Binder mutations against a ChsH2 OB-fold domain protein

The target, a ChsH2 C-terminal OB-fold domain-containing protein from Actinomycetes: MPVFPIERDSASAEFLDGTKRGEFLLVRDTETGEILSPQFDVSVQPDRYTRVPAAGTGTVVSWSVVHQRGLDGAVHRLPVGIVELDEGPWWWTSFPGADPAADLFGARVKVAFEVLGEAEAAEAIPFFELV

The starting design, a 94-residue minibinder: MNEIFDAKVKLKDITLREIDGVQELRGILDIELPDYGDEFEVDLVSRSEDPDVDLLSDEVLKDYIRNMLAVVLGPGNPNGADLVKVELEVGPVQ

The two are predicted to dock like this:
């Protein structure tokens, strides 16, 4: 299974600065107070939209189990799915520590970070763990 | 990342049921990545409390699949789903 390198763009650069600090950044619309997904491109109106740290906690609302063939030929099972963050936005993520046979609906989870890549190209990647 | 991932996906072994007012779709996704000569399976569980949502619609399923694949193939890229192009075949229910 291919895994592609992380490439920053205008929409992701501030988010990935945050993950390097151990922060999960959301977007706040300063005119309405609405909290938006990290995927929202703040550069469209930089005076209106700002990045804000999240609690990093939420609830699983959906999941699937991916069957990955590893380099050793073994099949590994990885739960992936949607977290509803306590602030409201939905976020797609993996749950690598979760039991792949468990019903994850409604489980409480918290963000953690894993460093991928080497040296100056390394990035901190968010994933979620059962609380 | 500007690459487009072509994914050929078949949803099979489909069950759709209601549990306490919640729709639940289960099935197996057979995923093929022809540009990489790779294939794998996903045990799909999708639920909705909204009675107006059709969990088997092409739009709903493709959106789910694109987002899931973005997590697996390009973790840490918040716009990764935009890089996935899905061709979907849905088999018979039950």
């Amino acid at each position: 299974m291919p895994v592609f390198p992380i490439e920053r763009d205008s929409a992701s650069a501030e988010f990935l600065d945050g993950t390097k600090r151990g922060e999960f950044l959301l977007v706040r619309d300063t005119e309405t107070g609405e909290i938006l997904s990290p995927q929202f491109d703040v550069s469209v109106q930089p005076d209106r939209y700002t990045r804000v740290p999240a609690a990093g906690t939420g609830t699983v609302v959906s999941w699937s189990v991916v069957h990955q063939r590893g380099l050793d030929g073994a099949v590994h099972r990885l739960p992936v799915g949607i977290v509803e963050l306590d602030e409201g936005p939905w976020w797609w993520t993996s749950f690598p520590g979760a039991d792949p046979a468990a019903d994850l609906f409604g489980a409480r989870v918290k963000v953690a970070f894993e460093v991928l890549g080497e040296a100056e190209a390394a990035e901190a990647i968010p994933f979620f763990e059962l609380v | 990342m500007n690459e487009i991932f072509d994914a050929k996906v078949k949803l099979k072994d489909i069950t759709l049921r209601e549990i306490d007012g919640v729709q639940e779709l289960r099935g197996i996704l057979d995923i093929e990545l022809p540009d990489y000569g790779d294939e794998f399976e996903v045990d799909l569980v999708s639920r909705s409390e909204d009675p107006d949502v059709d969990l088997l619609s092409d739009e709903v399923l493709k959106d789910y699949i694109r987002n899931m694949l973005a997590v697996v193939l390009g973790p840490g890229n918040p716009n990764g789903a935009d890089l996935v192009k899905v061709e979907l075949e849905v088999g018979p229910v039950q």

The site has three main parts. The binder's fourth strand pairs with the target strand running from S62 to H67. The binder's helix lies across target V66, V80 and W92, and the end of that helix, with nearby binder residues, meets the target's N-terminal tail, M1 to F4. All structures and binding effects described here come from computation, not experiment. Each mutant is built on the current lead, initially the starting design.

The first mutant combines E3L, D43S, E49D and M68R. Binder E3 has no steady contact, E49 grazes target F105, D43 hydrogen-bonds to target V65 and H67, and M68 rests on target V66, V80 and W92. Relative to the current lead, this mutant is predicted to bind far worse. No reliable bound arrangement emerges, so there are no new contacts to read. Burying arginine in a hydrophobic patch is a plausible cause, though the four mutations cannot be separated.

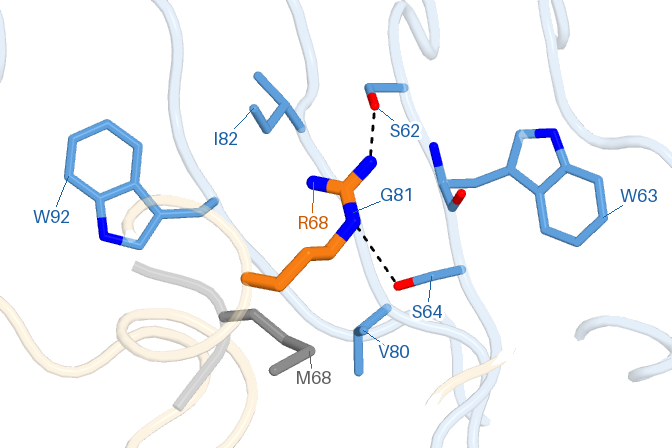
M68R near target S64, V80 and W92, with the old side chain in gray, the new one in orange and target residues in blue. Throughout, dashed lines are the polar contacts of just the one model drawn; only those that persist from model to model count as bonds in the text.

V42F and P75L change a strand residue touching target V66 and a loop residue touching target V3. The mutant is expected to bind much less avidly than the current lead. Binder F42 still meets V66, but L75 only brushes target F4, and binder L33, Y36 and D38 lose contacts with the target's first two residues. The added bulk or the loss of proline's rigidity may unsettle the tail.

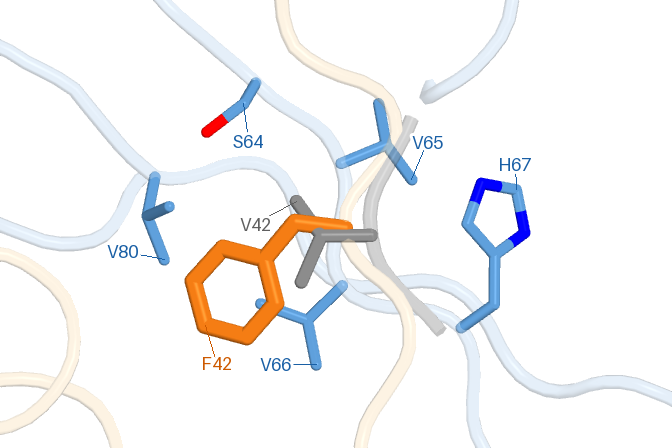
V42F beside target V65, V66 and V80.

V42S and N67Y replace residues that lie against target V66 and W92, respectively. As a result, predicted affinity decreases. Both contacts persist, and binder S42 adds a hydrogen bond to the backbone of target V65. That bond may not repay the cost of putting a polar group beside a hydrophobic side chain, although the tyrosine could also be responsible.

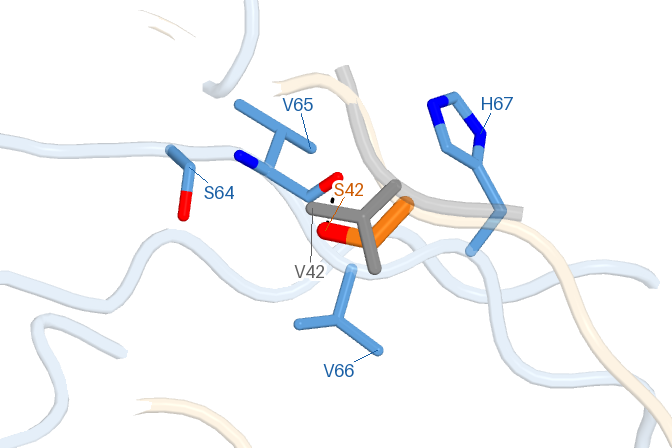
V42S along target S64 to H67.

V71F alone enlarges a helix residue that sits on target V80, W92, T93 and S94. For binding, the mutation is predicted to be beneficial, and the mutant becomes the current lead. The ring touches the same four residues and probably covers them more fully. Elsewhere, binder V72 gains contact with target V80, while binder V45 loses backbone hydrogen bonds to target S62 and W63.

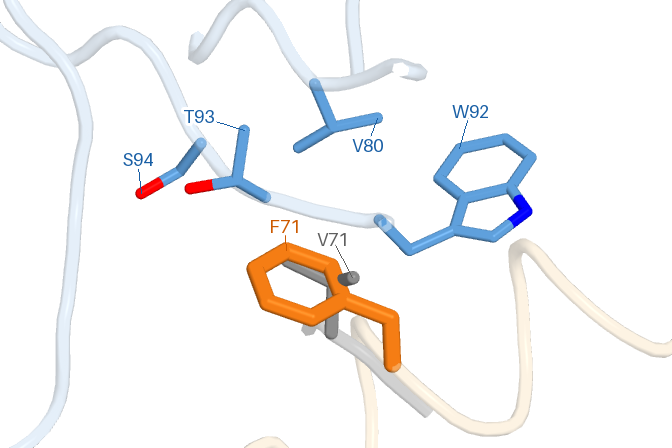
V71F against target V80, W92, T93 and S94.

Next come M1Y, E41Q, D43V and R47N. Binder M1 grazes target E7, E41 and D43 pair with the target strand, and R47 lies on target W63 while forming a salt bridge with target D103. With these mutations, the binder is expected to hold the target less firmly. Backbone pairing at 41 and 43 survives, but V43 lacks the aspartate's hydrogen bond to target H67, and N47 touches target F105 with no salt bridge. Either polar loss could explain the decline.

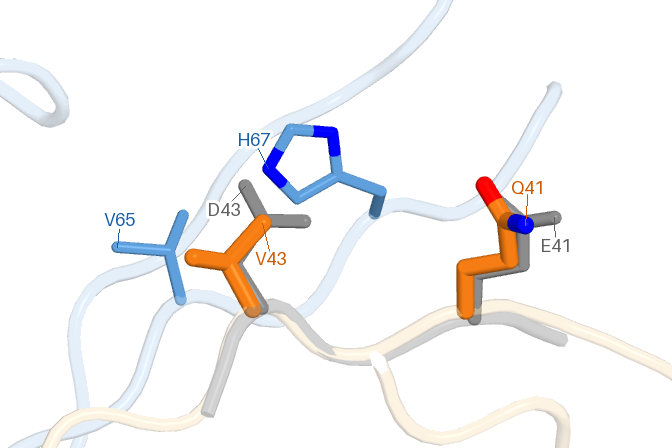
D43V and E41Q opposite target V65 and H67.

M1N and F5V alter the binder's N-terminus, where M1 skims target E7 and F5 leans on target F4. This variant is predicted to engage the target more strongly than the current lead, and takes its place. Binder N1 has no lasting contact, V5 still reaches target F4, and V72 loses target V80. The contacts do not explain the gain, but a large ring at position 5 appears unnecessary.

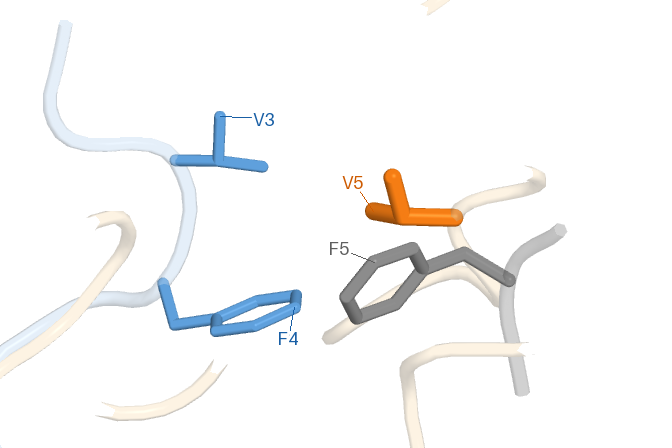
F5V next to target V3 and F4.

E41P, S46I and E49K arrive with the reversion F71V. Binder E41 pairs with the backbone of target H67, S46 and E49 have no steady partners, and F71 covers the patch around target W92. Relative to the current lead, the mutant is predicted to bind better, and all four mutations are carried forward. Binder P41 keeps the backbone bond and also presses against H67, K49 reaches target F105, I46 brushes target S62, and V71 keeps the ring's four partners. Proline can still accept a hydrogen bond through its carbonyl and may stiffen the strand. No mutation is isolated, so the reversion could be helping or could be a cost that the others outweigh.

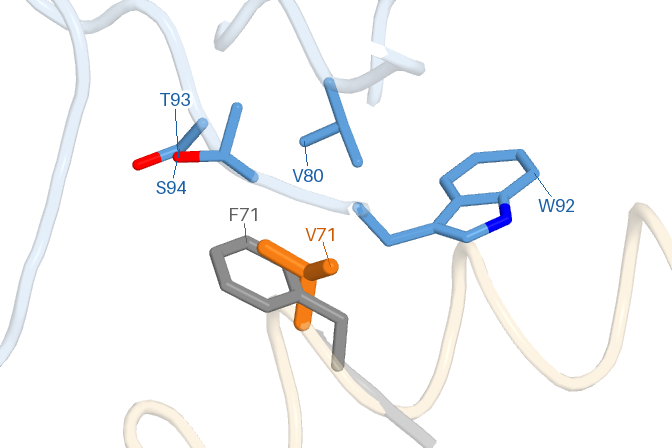
F71V against target V80, W92, T93 and S94.

D43F replaces an aspartate that pairs with the backbone of target V65 and both touches and hydrogen-bonds to target H67. The mutant is expected to bind far less avidly than the current lead. Binder F43 retains the backbone bond but loses H67 altogether. Since this is the only mutation, it suggests that a small polar partner for the histidine is worth more here than hydrophobic surface.

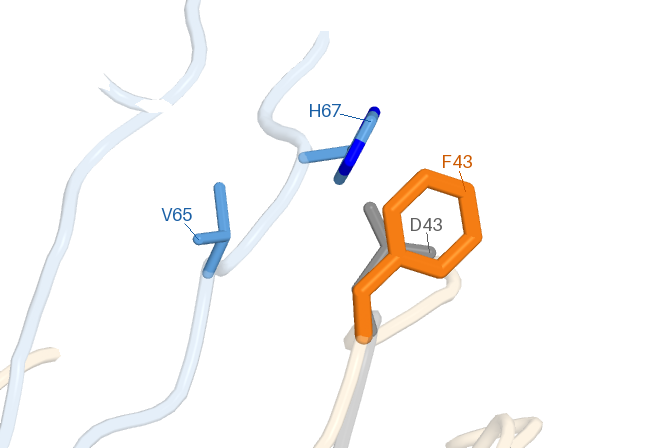
D43F opposite target V65 and H67.

Another mutant carries N1H, D38L, P41N and L73M. Binder N1 grazes target E7, D38 hydrogen-bonds to the backbone of target M1, P41 lies against target H67, and L73 nestles among target M1, P2 and F4. Predicted affinity decreases sharply. Binder M73 keeps the leucine's contacts and H1 reaches target F4, but L38 loses the hydrogen bond and N41 keeps only its backbone bond to H67. Those losses may contribute, as may methionine's greater flexibility.

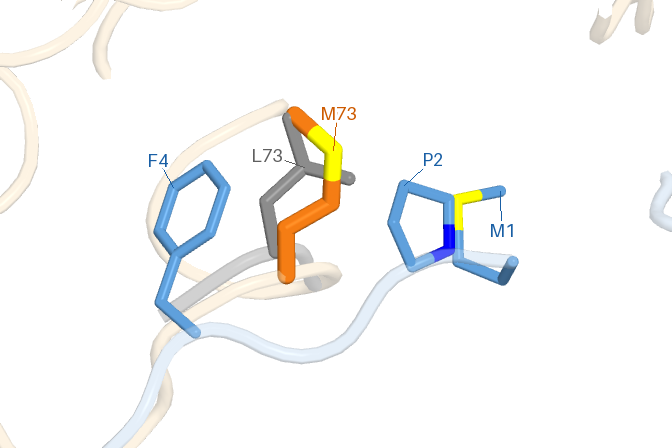
L73M among target M1, P2 and F4.

Y36G, F40Y, P41D and V42F fall close together. Binder Y36 touches target P2 and F4, F40 touches target M1 and V66, and P41 and V42 meet target H67 and V66, respectively. For binding, the set is predicted to be very harmful. Binder G36 has no stable contact, Y40 turns to target Q68, and F42 extends to target V80 while binder M68 loses target V66. Reduced contact with the tail and crowding beside the helix are both plausible causes.

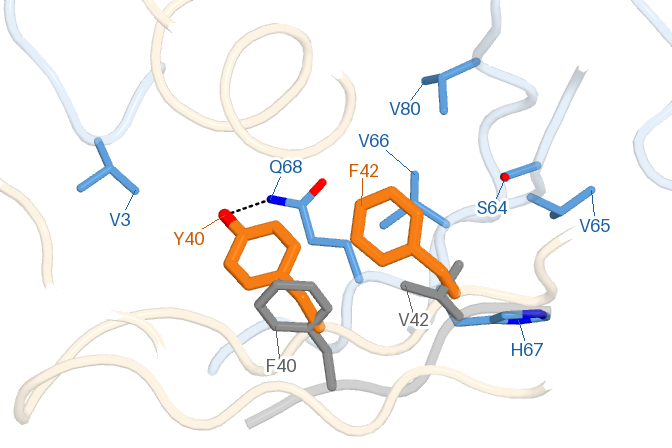
F40Y and V42F near target V66, Q68 and V80.

L33R, F40R, I46F and P78I are spread across the interface. Binder L33 touches target P2, F40 spans target M1 and V66, I46 brushes target S62, and P78 sits on target S12, F15 and W91. With these mutations, the binder is expected to hold the target much less firmly. Binder I78 keeps the proline's partners and F46 remains peripheral, but R33 loses the tail and R40 lies near target R69. Lost hydrophobic contact and repulsion between the two arginines are likely contributors.

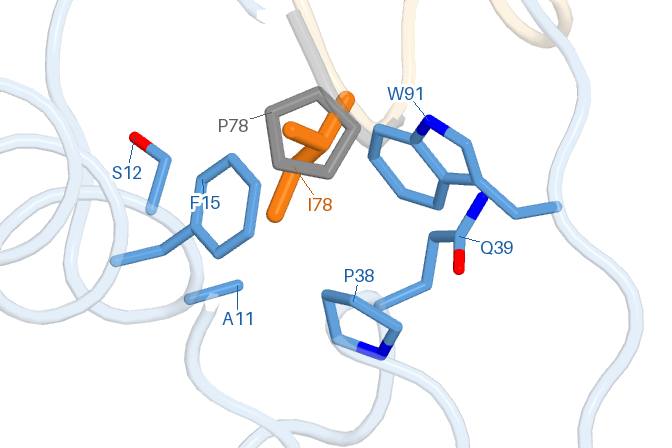
P78I beside target S12, F15, Q39 and W91.

V22L, D38L, Y64Q and L73F are made together. Binder V22 touches target F105, D38 and L73 hold the tail, and Y64 hydrogen-bonds to target S62 while resting on target W92. The variant is predicted to engage the target far less strongly than the current lead. Binder L22 and F73 keep the old partners, whereas L38 and Q64 lose their hydrogen bonds to target M1 and S62. These missing bonds may account for part of the drop.

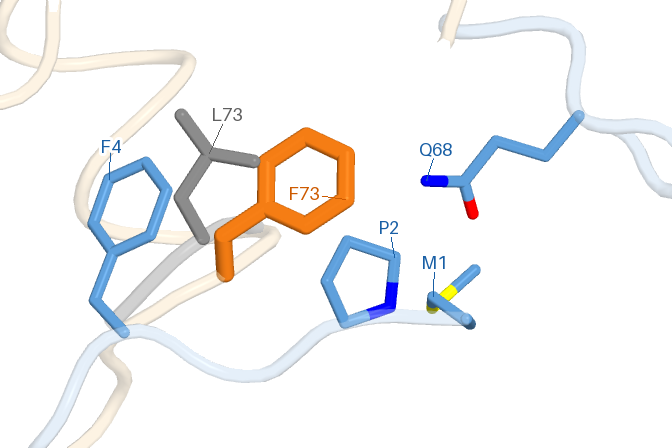
L73F with target M1, P2, F4 and Q68.

M68A trims the helix residue that spans target V66, V80 and W92. Relative to the current lead, the mutant is predicted to bind worse. Alanine reaches only W92, and binder L73 loses its packing against target F4. Methionine's long, uncharged side chain appears to fill a hydrophobic space that alanine leaves partly empty and that the earlier arginine would suit poorly.

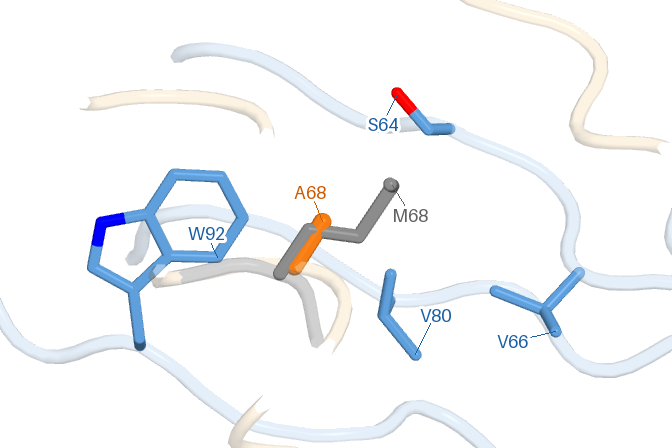
M68A over target V66, V80 and W92.

L73E changes the leucine that contacts target M1, P2 and F4 and pairs with the backbone of F4. The mutant is expected to bind much less avidly than the current lead. Binder E73 makes backbone bonds to target V3 and F4 but leaves target M1 and P2, and binder L33 and Y36 also lose P2. A charge in this nonpolar cluster seems to shift the tail, and the extra backbone bond does not compensate.

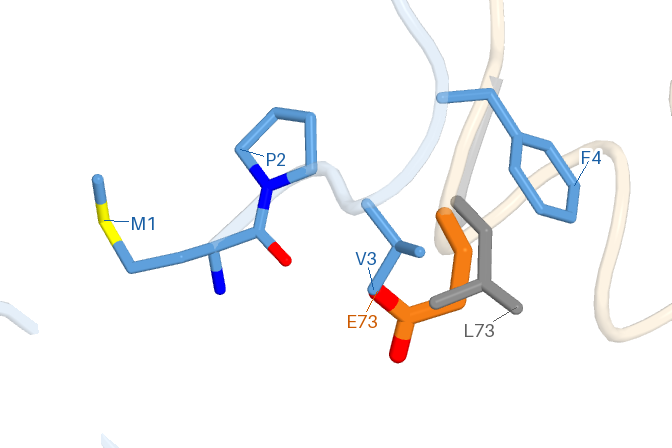
L73E alongside target M1 to F4.

D43I, R47E, N67E and M68R alter both strand and helix. Binder D43 bonds to target V65 and H67, R47 forms the salt bridge with target D103, and N67 and M68 share target W92. As a result of these mutations, computed affinity falls steeply. Binder I43 loses its strand pairing and E47 has no steady contact, perhaps repelled by D103. Binder R68 finds hydrogen bonds to target S62 and S64 but gives up target V66 and W92. Several anchors seem to fail at once.

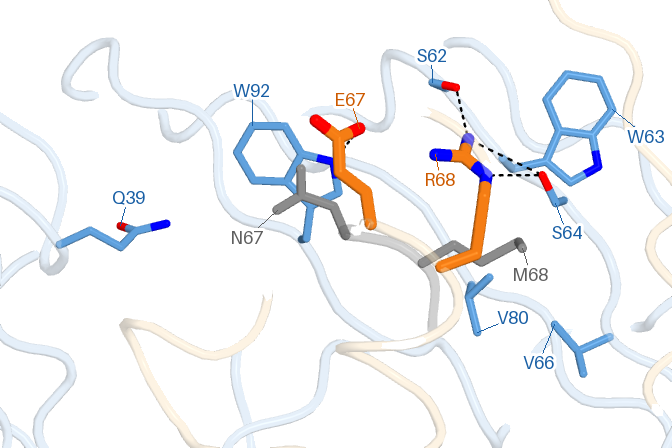
M68R and N67E near target S62, S64, V80 and W92.

Y64M replaces the helix tyrosine that touches target S62 and W92 and hydrogen-bonds to the serine. For binding, this single mutation is predicted to be highly damaging. Methionine keeps W92 and reaches target I82, but loses S62 entirely. Hydrophobic contact alone appears insufficient here, where tyrosine offers both a ring for the tryptophan and a hydroxyl held within reach of the serine.

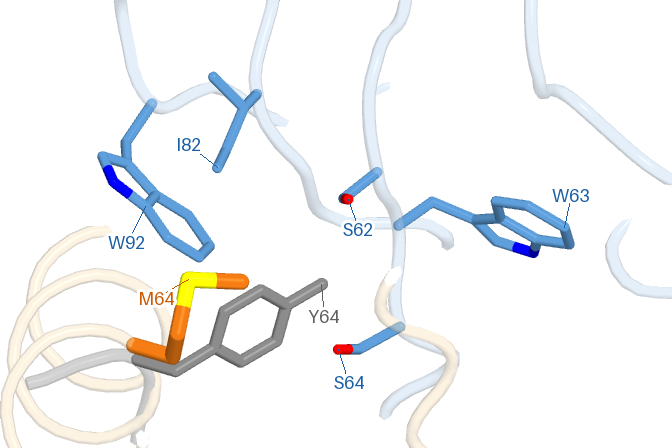
Y64M among target S62, I82 and W92.

D43F, I46T, Y64F and L73W form another combination. Binder D43 bonds to target V65 and H67, I46 skims target S62, Y64 bonds to that serine, and L73 holds the tail. With these mutations, the modelled binder holds the target far less firmly. The backbone bond at 43 moves from V65 to H67, binder T46 and F64 meet target S64, and W73 trades target M1 and P2 for Q68. Together these shifts suggest that the binder slides along the target strand.

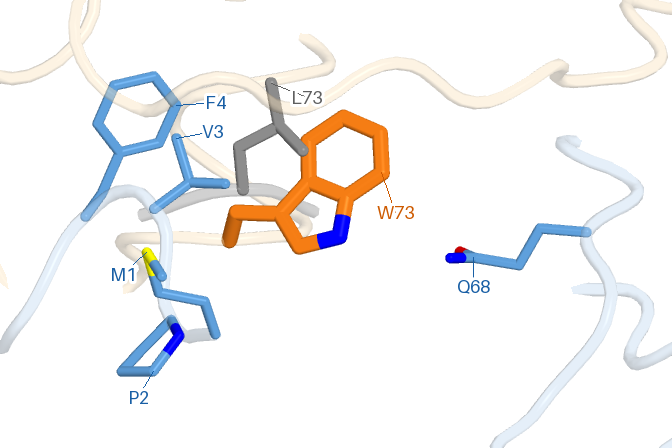
L73W near target M1, P2, F4 and Q68.

V42M, V45L, Y64T and V72W enlarge three valines and shorten the tyrosine. Binder V42 touches target V66, V45 touches target W63, Y64 spans target S62 and W92, and V72 meets target M1 and V66. The variant is predicted to engage the target much less strongly than the current lead. Binder M42 and L45 keep their packing partners, but T64 misses S62 and W72 exchanges target M1 for Q68. Overfilling around V66 may compound the lost hydrogen bond.

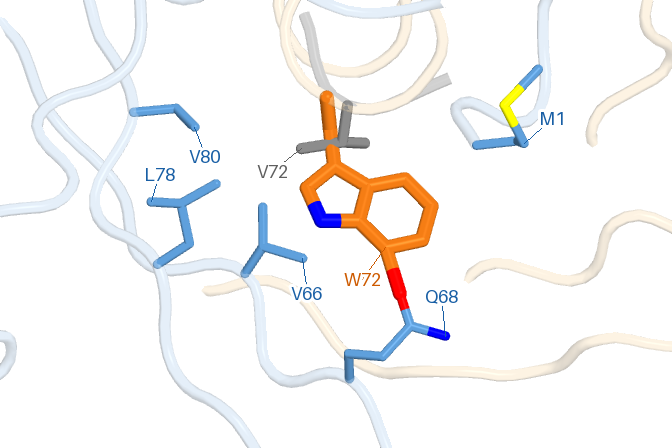
V72W near target M1, V66 and Q68.

The best design overall carries M1N, F5V, E41P, S46I and E49K, with position 71 back at valine. It is predicted to bind far better than the start, and its interface is modelled with confidence.

Its sequence: NNEIVDAKVKLKDITLREIDGVQELRGILDIELPDYGDEFPVDLVIRSKDPDVDLLSDEVLKDYIRNMLAVVLGPGNPNGADLVKVELEVGPVQ

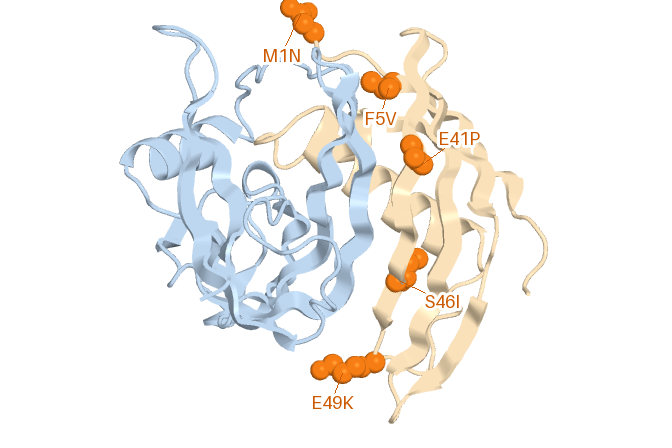
The final complex, with the target in pale blue, the binder in pale orange and side chains that differ from the start as orange spheres.

The predictions favor a binder that pairs with the target strand, covers the neighboring hydrophobic patch and holds the N-terminal tail. Single mutations give the clearest guidance. Binder position 43 favors aspartate facing target H67, 64 favors tyrosine between target S62 and W92, 68 favors a long nonpolar side chain, and 73 favors leucine against the tail. Position 71 accepts valine or phenylalanine, with phenylalanine preferred in the one direct comparison.

Evidence from combined mutations is less certain. It favors hydrophobic or aromatic residues at binder 33, 36 and 40, aspartate at 38, compact valines at 42 and 72, and arginine at 47 opposite target D103. Valine at 5, proline at 41 and lysine at 49 belong to improved mutants but have no separate test. The predictions argue against putting charge into the hydrophobic contacts, adding bulk around target V66, and trading well-placed hydrogen bonds for nonpolar surface.